# Designing a minibinder for a Dyella Hpt domain-containing protein

Target, an Hpt domain-containing protein from Dyella sp.: MSPTNVNPASFARSAEVRKIFIRSCEADLRAILHAWEQQDKDDLLKRLHALKGALIVFRAGDAAALCEQFEEDLRKHSLPACEGALLQLDRALRDLIDSYQ

Starting binder: SKEEARKKLEKKFKKLIKELIEFYEEIEEEWDKEEEKLIKKAKKKGKKDPDGKYELHDFKSDRGDAMRFLMKLFAQVFQRFLEELREIER

Here is the predicted structure of the unmutated complex.
């Protein structure tokens, strides 16, 4: 799915909703990095699937596409071969989180 | 007073839920429009258009993931309300 990227003003209505989203993204990023460190591929896929749902709701389409790419890479390749996808997602999520500050 | 604090919390919670419902309705309208476009696209590619049906299937799956997050969002708001209420009751 490729939902149209939109600027935050078109979907964000209150600071409270944005804070909940950002906290969820921060928690998901921590869980993903932890699952990576533990080399737990199944947990990684579970966490990426859940994160993709949140990113779709908040119309962060570029980050959602990176989640999907990372999921596809994990299904096709070994964990070490997927480090590039992890780093791209990590950067995109940190940029997204910072843009809401 | 505890009664005054409860009323302020109730007003805050009601406002937040109304905002979340409006947010949900806006997103749902957008997804309905996109789904309608994908249905039309699948029909136009002909009777044997597995690509069009596949795009629609993937979109519905993603929409389901998004709906699960929305339910989690509502649940988190409700849990926060309960936590704050317990703090007032102490």

All structures and shifts in binding described here come from computation, and none has been measured.

## The binder's first helix

Q: What do Glu22→Lys + Phe23→Tyr do to the starting binder?

A: Predicted affinity rises sharply, and both changes carry forward. Binder Phe23 lay against target Phe11, Val57 and Phe58. Tyrosine keeps Phe11 and Val57 and hydrogen-bonds to the Val57 backbone and Arg59, suggesting that a polar tip fits here. Binder position 22 makes no lasting contact either way, but its charge reverses, so neither change can claim the gain alone.

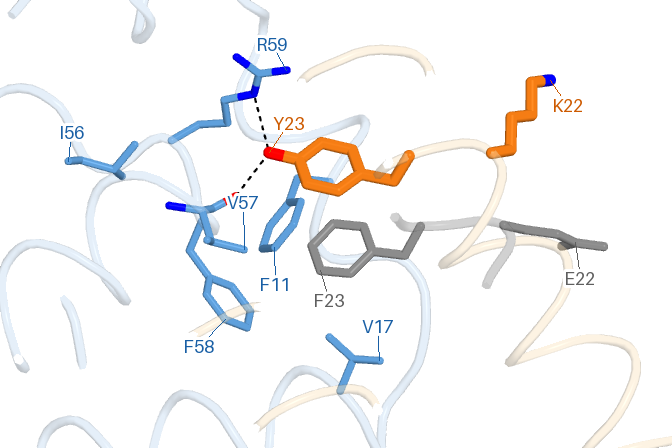
Phe23→Tyr + Glu22→Lys near target Phe11, Val57 and Arg59, with old side chains gray, new ones orange and target residues blue. These views use one predicted model apiece and draw its polar contacts as dashes; the discussion ignores those that don't recur across predictions.

Q: How does Leu16→His + Glu19→Gln compare with the best design so far?

A: It underperforms in silico and is dropped. Binder His16 touches target Glu16, as leucine did, and adds a hydrogen bond to Ser14. Binder position 19 only grazes the target, first at Arg13 and then at Ser14. The contacts offer no clear reason for the loss.

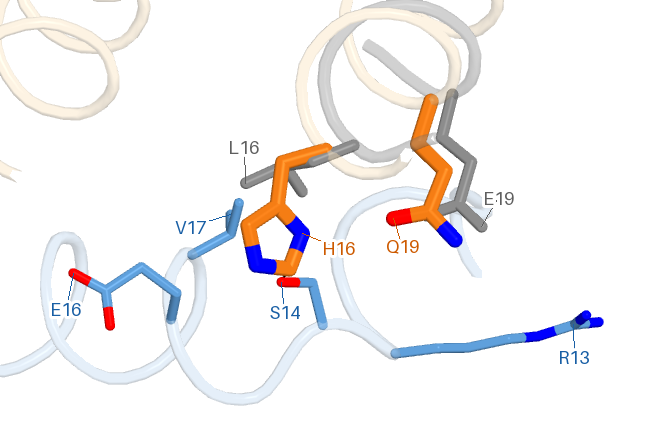
Leu16→His + Glu19→Gln beside target Arg13, Ser14, Glu16 and Val17.

## The surface around target Val57

Q: What follows from Phe59→Tyr + Asp65→Thr + Phe69→Leu?

A: Predicted affinity falls steeply, and the mutant is discarded. Its placement on the target is too uncertain to read new contacts. Previously, binder Phe59 touched target Met1, binder Asp65 hydrogen-bonded to target His49, and binder Phe69 covered target Gly53, Ala54, Val57 and Phe58. Leucine may cover that patch less well than a flat ring, though any of the changes could contribute.

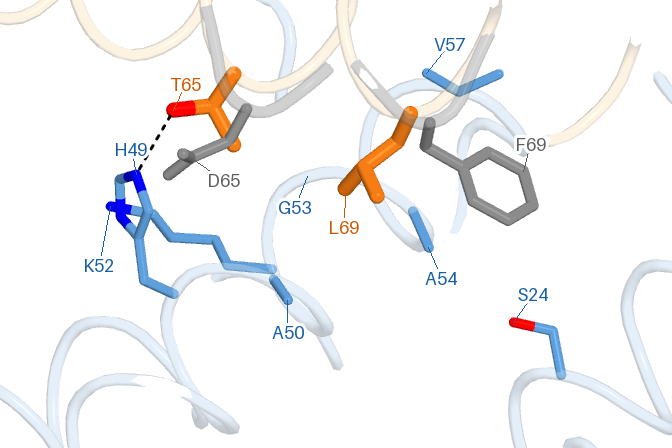
Phe69→Leu and Asp65→Thr near target His49, Gly53, Ala54 and Val57.

Q: What is the effect of Ile27→Met + Glu84→Lys?

A: The pair is predicted to boost binding and joins the best design so far. Binder Ile27 only brushed target Arg59, whereas the longer, flexible methionine settles against target Val57. On the second helix, binder Glu84 sat near the like-charged target Glu16, and lysine turns that repulsion into a salt bridge. Both are plausible sources of the gain.

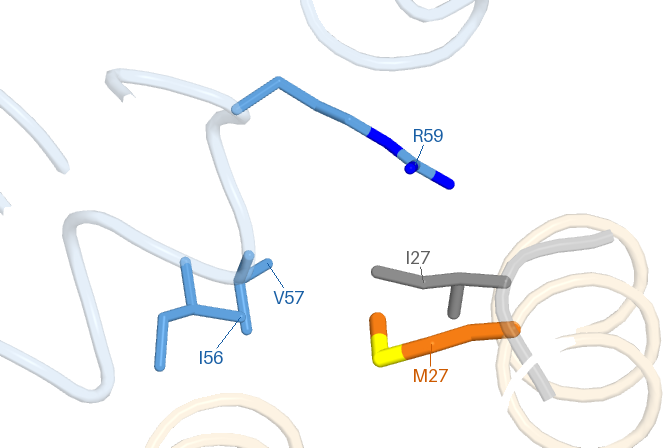
Ile27→Met beside target Ile56, Val57 and Arg59.

Q: How does the binder fare with Phe69→Ile + Leu70→Ile?

A: This mutant is far inferior by the score and is set aside, with no reliable model of the complex. Binder Phe69 had spanned target Ser24, Gly53, Ala54, Val57 and Phe58, while binder Leu70 also met Val57. Isoleucine remains hydrophobic, but it lacks a ring and branches close to the backbone, so shape probably matters here.

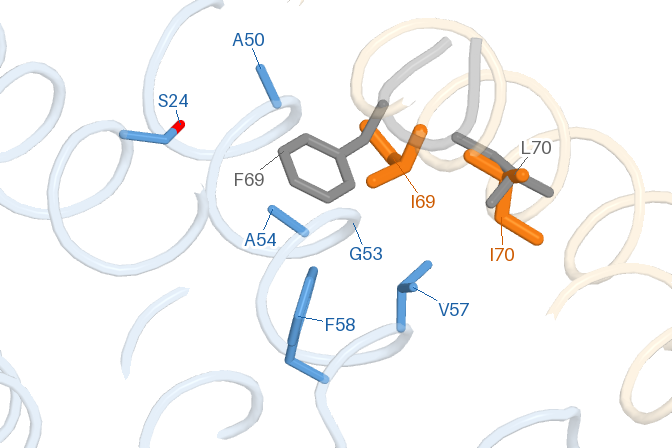
Phe69→Ile + Leu70→Ile facing target Ser24, Gly53, Ala54, Val57 and Phe58.

## The target helix bearing Glu16, Ile20 and Ser24

Q: What comes of Leu20→Gly + Trp31→Phe + Val77→Leu?

A: The mutant outperforms the best design so far in silico and replaces it. Binder Val77 scarcely reached target Val17 and Ile20, while leucine rests on both, plus Phe11 and Glu16. Binder Phe31 sits against target Ile56, which tryptophan only skimmed.

Binder Gly20 gives up most of leucine's contact with target Phe11, but binder Leu16 moves onto Phe11 from Val17. Binder Tyr23 gains target Pro8 and Ala12 and loses its bond to Arg59. The smaller residue at 20 may let its neighbors repack, although no change is tested alone.

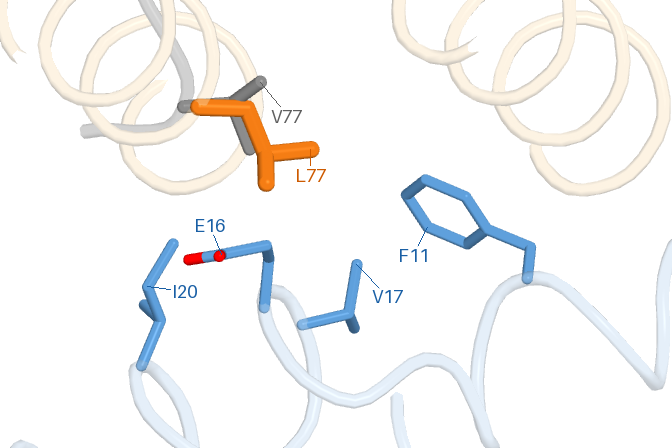
Val77→Leu among target Phe11, Glu16, Val17 and Ile20.

Q: Where does Phe13→Tyr + Phe69→Tyr + Gln76→Lys leave the design?

A: Predicted affinity is about level, and the changes are not kept. Binder Tyr69 covers the same patch as phenylalanine, and binder Lys76 leans on target Ile20 as glutamine did. Binder Tyr13 gains a hydrogen bond to target Glu16, binder Lys12 forms a salt bridge to it, and binder Lys22 meets target Val6. These extra contacts bring no net benefit.

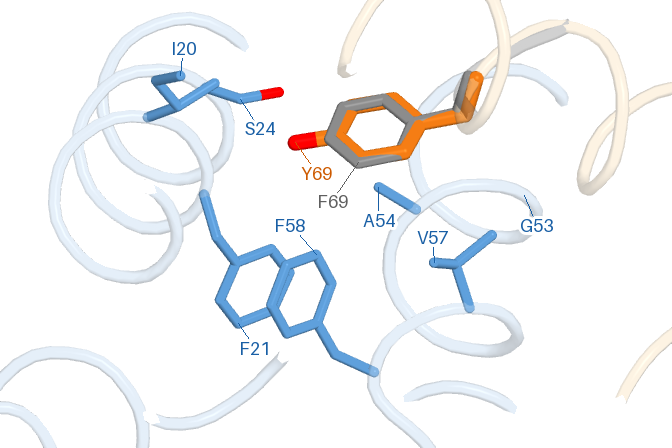
Phe69→Tyr near target Ser24, Gly53, Ala54, Val57 and Phe58.

Q: What happens with Lys33→Ala + Phe69→Tyr + Gln76→Ala?

A: The mutant roughly ties in silico, so the best design so far stands. Binder position 33 has no stable contact before or after, and binder Tyr69 again preserves the ring's contacts. Even alanine at binder position 76 touches target Ile20, and binder Leu16 regains target Val17. Position 76 seems to need no particular side chain.

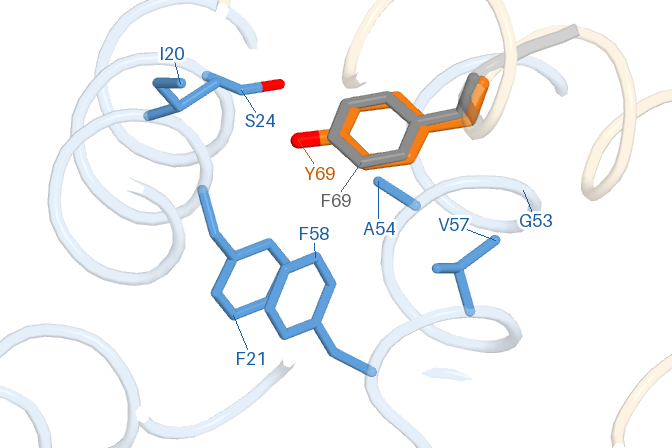
Phe69→Tyr with target Ile20, Phe21, Ser24, Val57 and Phe58 around it.

Q: How does Asp62→Gln + Phe69→Val + Lys84→His perform?

A: It is predicted to diminish binding and is not adopted. Binder Val69 keeps target Gly53, Ala54 and Val57 but no longer reaches Ser24 or Phe58. Binder Gln62 replaces an unfavorable approach to target Glu68 with a hydrogen bond, yet loses the Lys52 salt bridge and the Ile56 contact.

Binder His84 offers target Glu16 a hydrogen bond in place of a salt bridge, and binder Arg80 comes near the like-charged target Lys19. Reduced coverage and weaker charge pairing could both contribute.

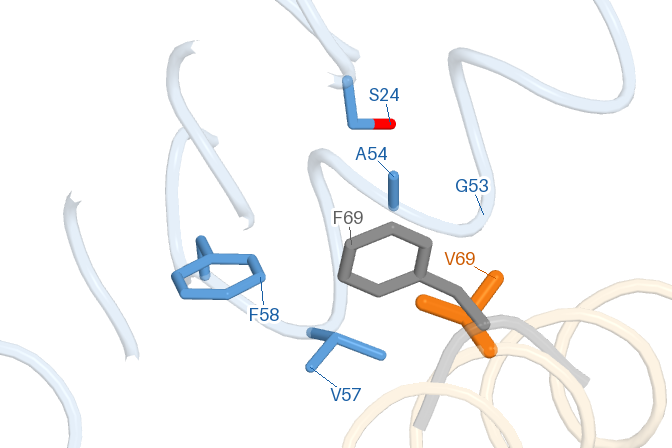
Phe69→Val opposite target Ser24, Gly53, Ala54, Val57 and Phe58.

## The region around target Phe11

Q: What results from Tyr23→Arg + Glu26→Arg + Leu73→Ala?

A: Predicted affinity falls heavily, no dependable binding arrangement emerges, and the changes are dropped. Binder Tyr23 had nestled among target Pro8, Phe11, Ala12 and Val57, with binder Glu26 also on Pro8. Binder Leu73 had joined target Phe11, Val17, Ile20 and Phe58. Arginine probably suits the nonpolar site at 23 poorly, and alanine at 73 would likely leave a gap.

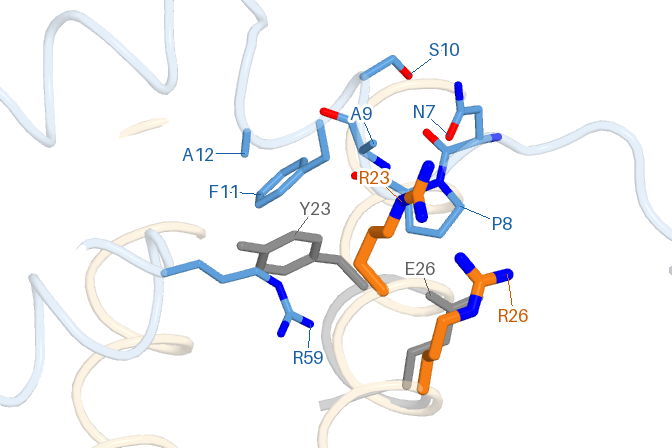
Tyr23→Arg + Glu26→Arg, laid onto the earlier design's pose, near target Pro8, Phe11, Ala12 and Arg59.

Q: How does Tyr23→Phe + Gln76→Ser compare?

A: It is about equal by the score and is not carried forward. Binder Phe23 retains target Pro8, Phe11 and Val57 but loses Ala12 and the backbone hydrogen bond. Binder Ser76 still touches target Ile20, and binder Phe69 picks up target Phe21. The hydroxyl at 23 therefore looks dispensable in this setting, which cautions against crediting it with the first mutant's gain.

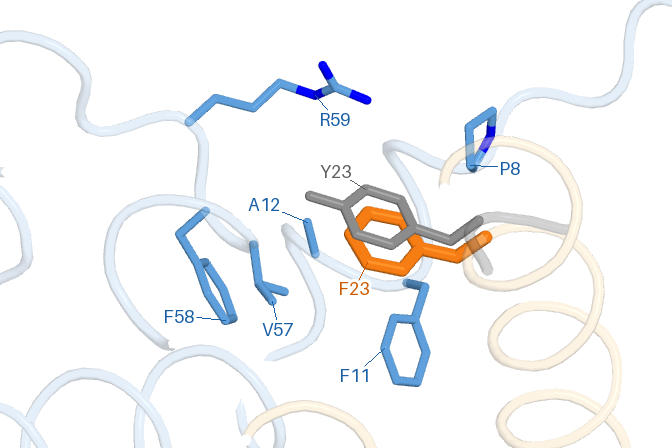
Tyr23→Phe beside target Pro8, Phe11, Ala12 and Val57.

Q: What do Leu73→Trp + Phe74→Gly do?

A: The mutant underperforms badly in silico and is discarded. Binder Trp73 keeps only target Ile20, losing Phe11, Val17 and Phe58, and binder Gly74 abandons phenylalanine's contact with target Phe11. The binder shifts position, with its Leu16 leaving target Phe11 and its Tyr23 leaving target Pro8 and Ala12. Tryptophan may be too bulky, while glycine removes packing and can weaken a helix.

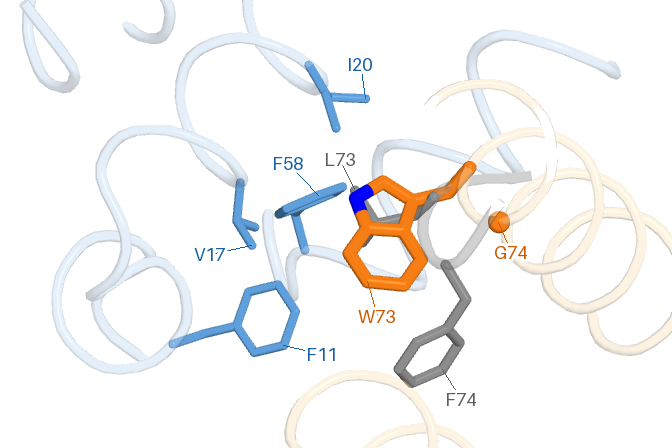
Leu73→Trp + Phe74→Gly near target Phe11, Val17, Ile20 and Phe58.

Q: What is the outcome of Ala66→Val + Phe69→Tyr + Leu73→Glu?

A: These changes are predicted to diminish binding greatly and are not kept. The model cannot place the binder with confidence. Tyr69 was tolerated twice, so suspicion falls on the other changes. Binder Glu73 would put a charge into leucine's hydrophobic site, and binder Val66 may crowd target Ile56, where alanine fitted.

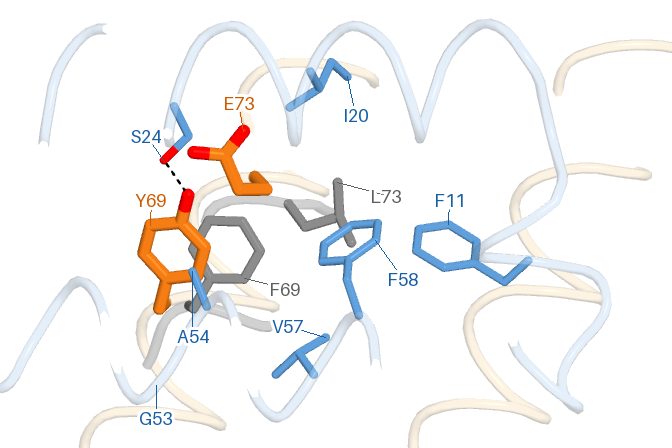
Phe69→Tyr and Leu73→Glu near target Phe11, Ile20, Val57 and Phe58.

## The target helix bearing His49

Q: How does the design respond to Met27→Pro + Asp65→Glu?

A: Predicted affinity falls a long way, and the pair is dropped. Binder Pro27 loses methionine's contact with target Val57, while binder Glu65 stays on target His49 as aspartate did. The binder slides, gaining contacts with target Ser14 and Arg59 but losing some with Pro8, Phe11 and Ala12. Proline disrupts helical hydrogen bonding, making it the likelier cause, though the longer glutamate is not ruled out.

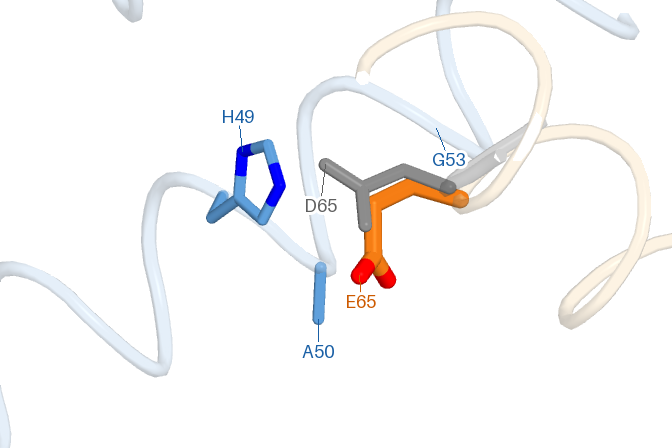
Asp65→Glu beside target His49, Ala50 and Gly53.

Q: What about Tyr54→Lys + Asp65→Ala?

A: This mutant is superior by the score, and both changes are kept. Binder Ala65 still touches target His49, which now hydrogen-bonds with binder Ser61 and Asp62. Meanwhile, binder Asp62 loses target Ile56 and binder Phe69 loses target Gly53. A small, uncharged residue at 65 may let His49 find these partners. Binder position 54 makes no sustained contact in either form, but could act indirectly.

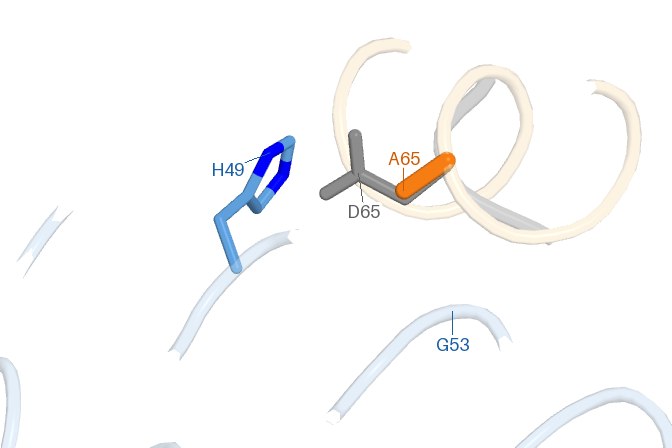
Asp65→Ala next to target His49 and Gly53.

Q: What is the effect of Ser61→Leu + Ala66→His?

A: The mutant is much inferior by the score and is set aside. Binder Leu61 keeps the backbone hydrogen bond to target His49 but cannot make serine's side-chain bond. Binder Ala66 lay against target Gly53 and Ile56, whereas histidine meets Ile56 and Val57. Glycine lets a partner helix come very close, so added bulk at 66 may obstruct the fit, compounding the lost bond.

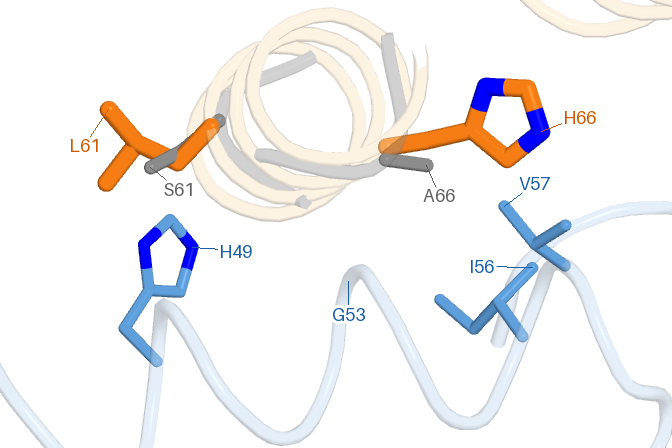
Ala66→His + Ser61→Leu near target His49, Gly53, Ile56 and Val57.

## What this target wants from a binder

The best design overall carries Leu20→Gly + Glu22→Lys + Phe23→Tyr + Ile27→Met + Trp31→Phe + Tyr54→Lys + Asp65→Ala + Val77→Leu + Glu84→Lys. It far outperforms the starting binder in silico, with a confidently modelled interface.

Final binder: SKEEARKKLEKKFKKLIKEGIKYYEEMEEEFDKEEEKLIKKAKKKGKKDPDGKKELHDFKSDRGAAMRFLMKLFAQLFQRFLEKLREIER

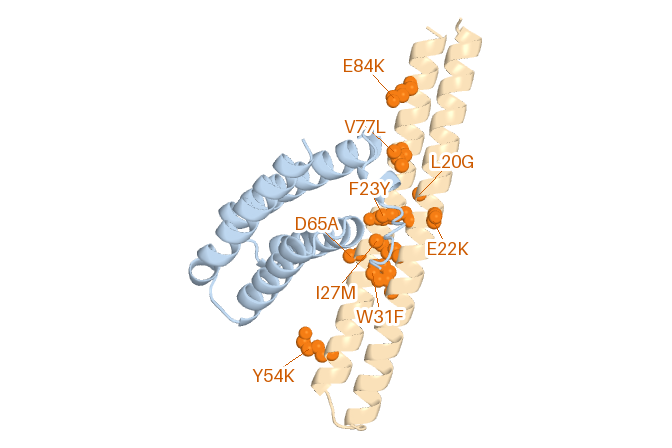
The final complex, with the target pale blue, the binder pale orange and side chains that differ from the start as orange spheres.

Because every mutant combines changes, preferences at single positions are inferences. The predictions favor a well-fitted hydrophobic center over target Phe11, Val17, Ile20, Val57 and Phe58. That means an aromatic ring, phenylalanine or tyrosine, at binder positions 23 and 69, and leucine at 73 and 77. Binder Leu16, Met27, Phe31, Leu70 and Phe74 extend this packing.

Near target His49 and Gly53, the predictions favor small residues: alanine at binder positions 65 and 66, with Ser61 supplying hydrogen bonds. Around the edge they favor opposite charges, pairing binder Arg80 and Lys84 with target Glu16, binder Asp62 with target Lys52, and binder Glu30 with target Arg59. Binder position 76 accepts varied side chains.

The predictions argue against aliphatic replacements at binder position 69, arginine at 23, and a tiny, bulky or charged residue at 73. Larger residues at 61 or 66, proline at 27 and glycine at 74 also appear only in mutants whose predicted affinity falls steeply.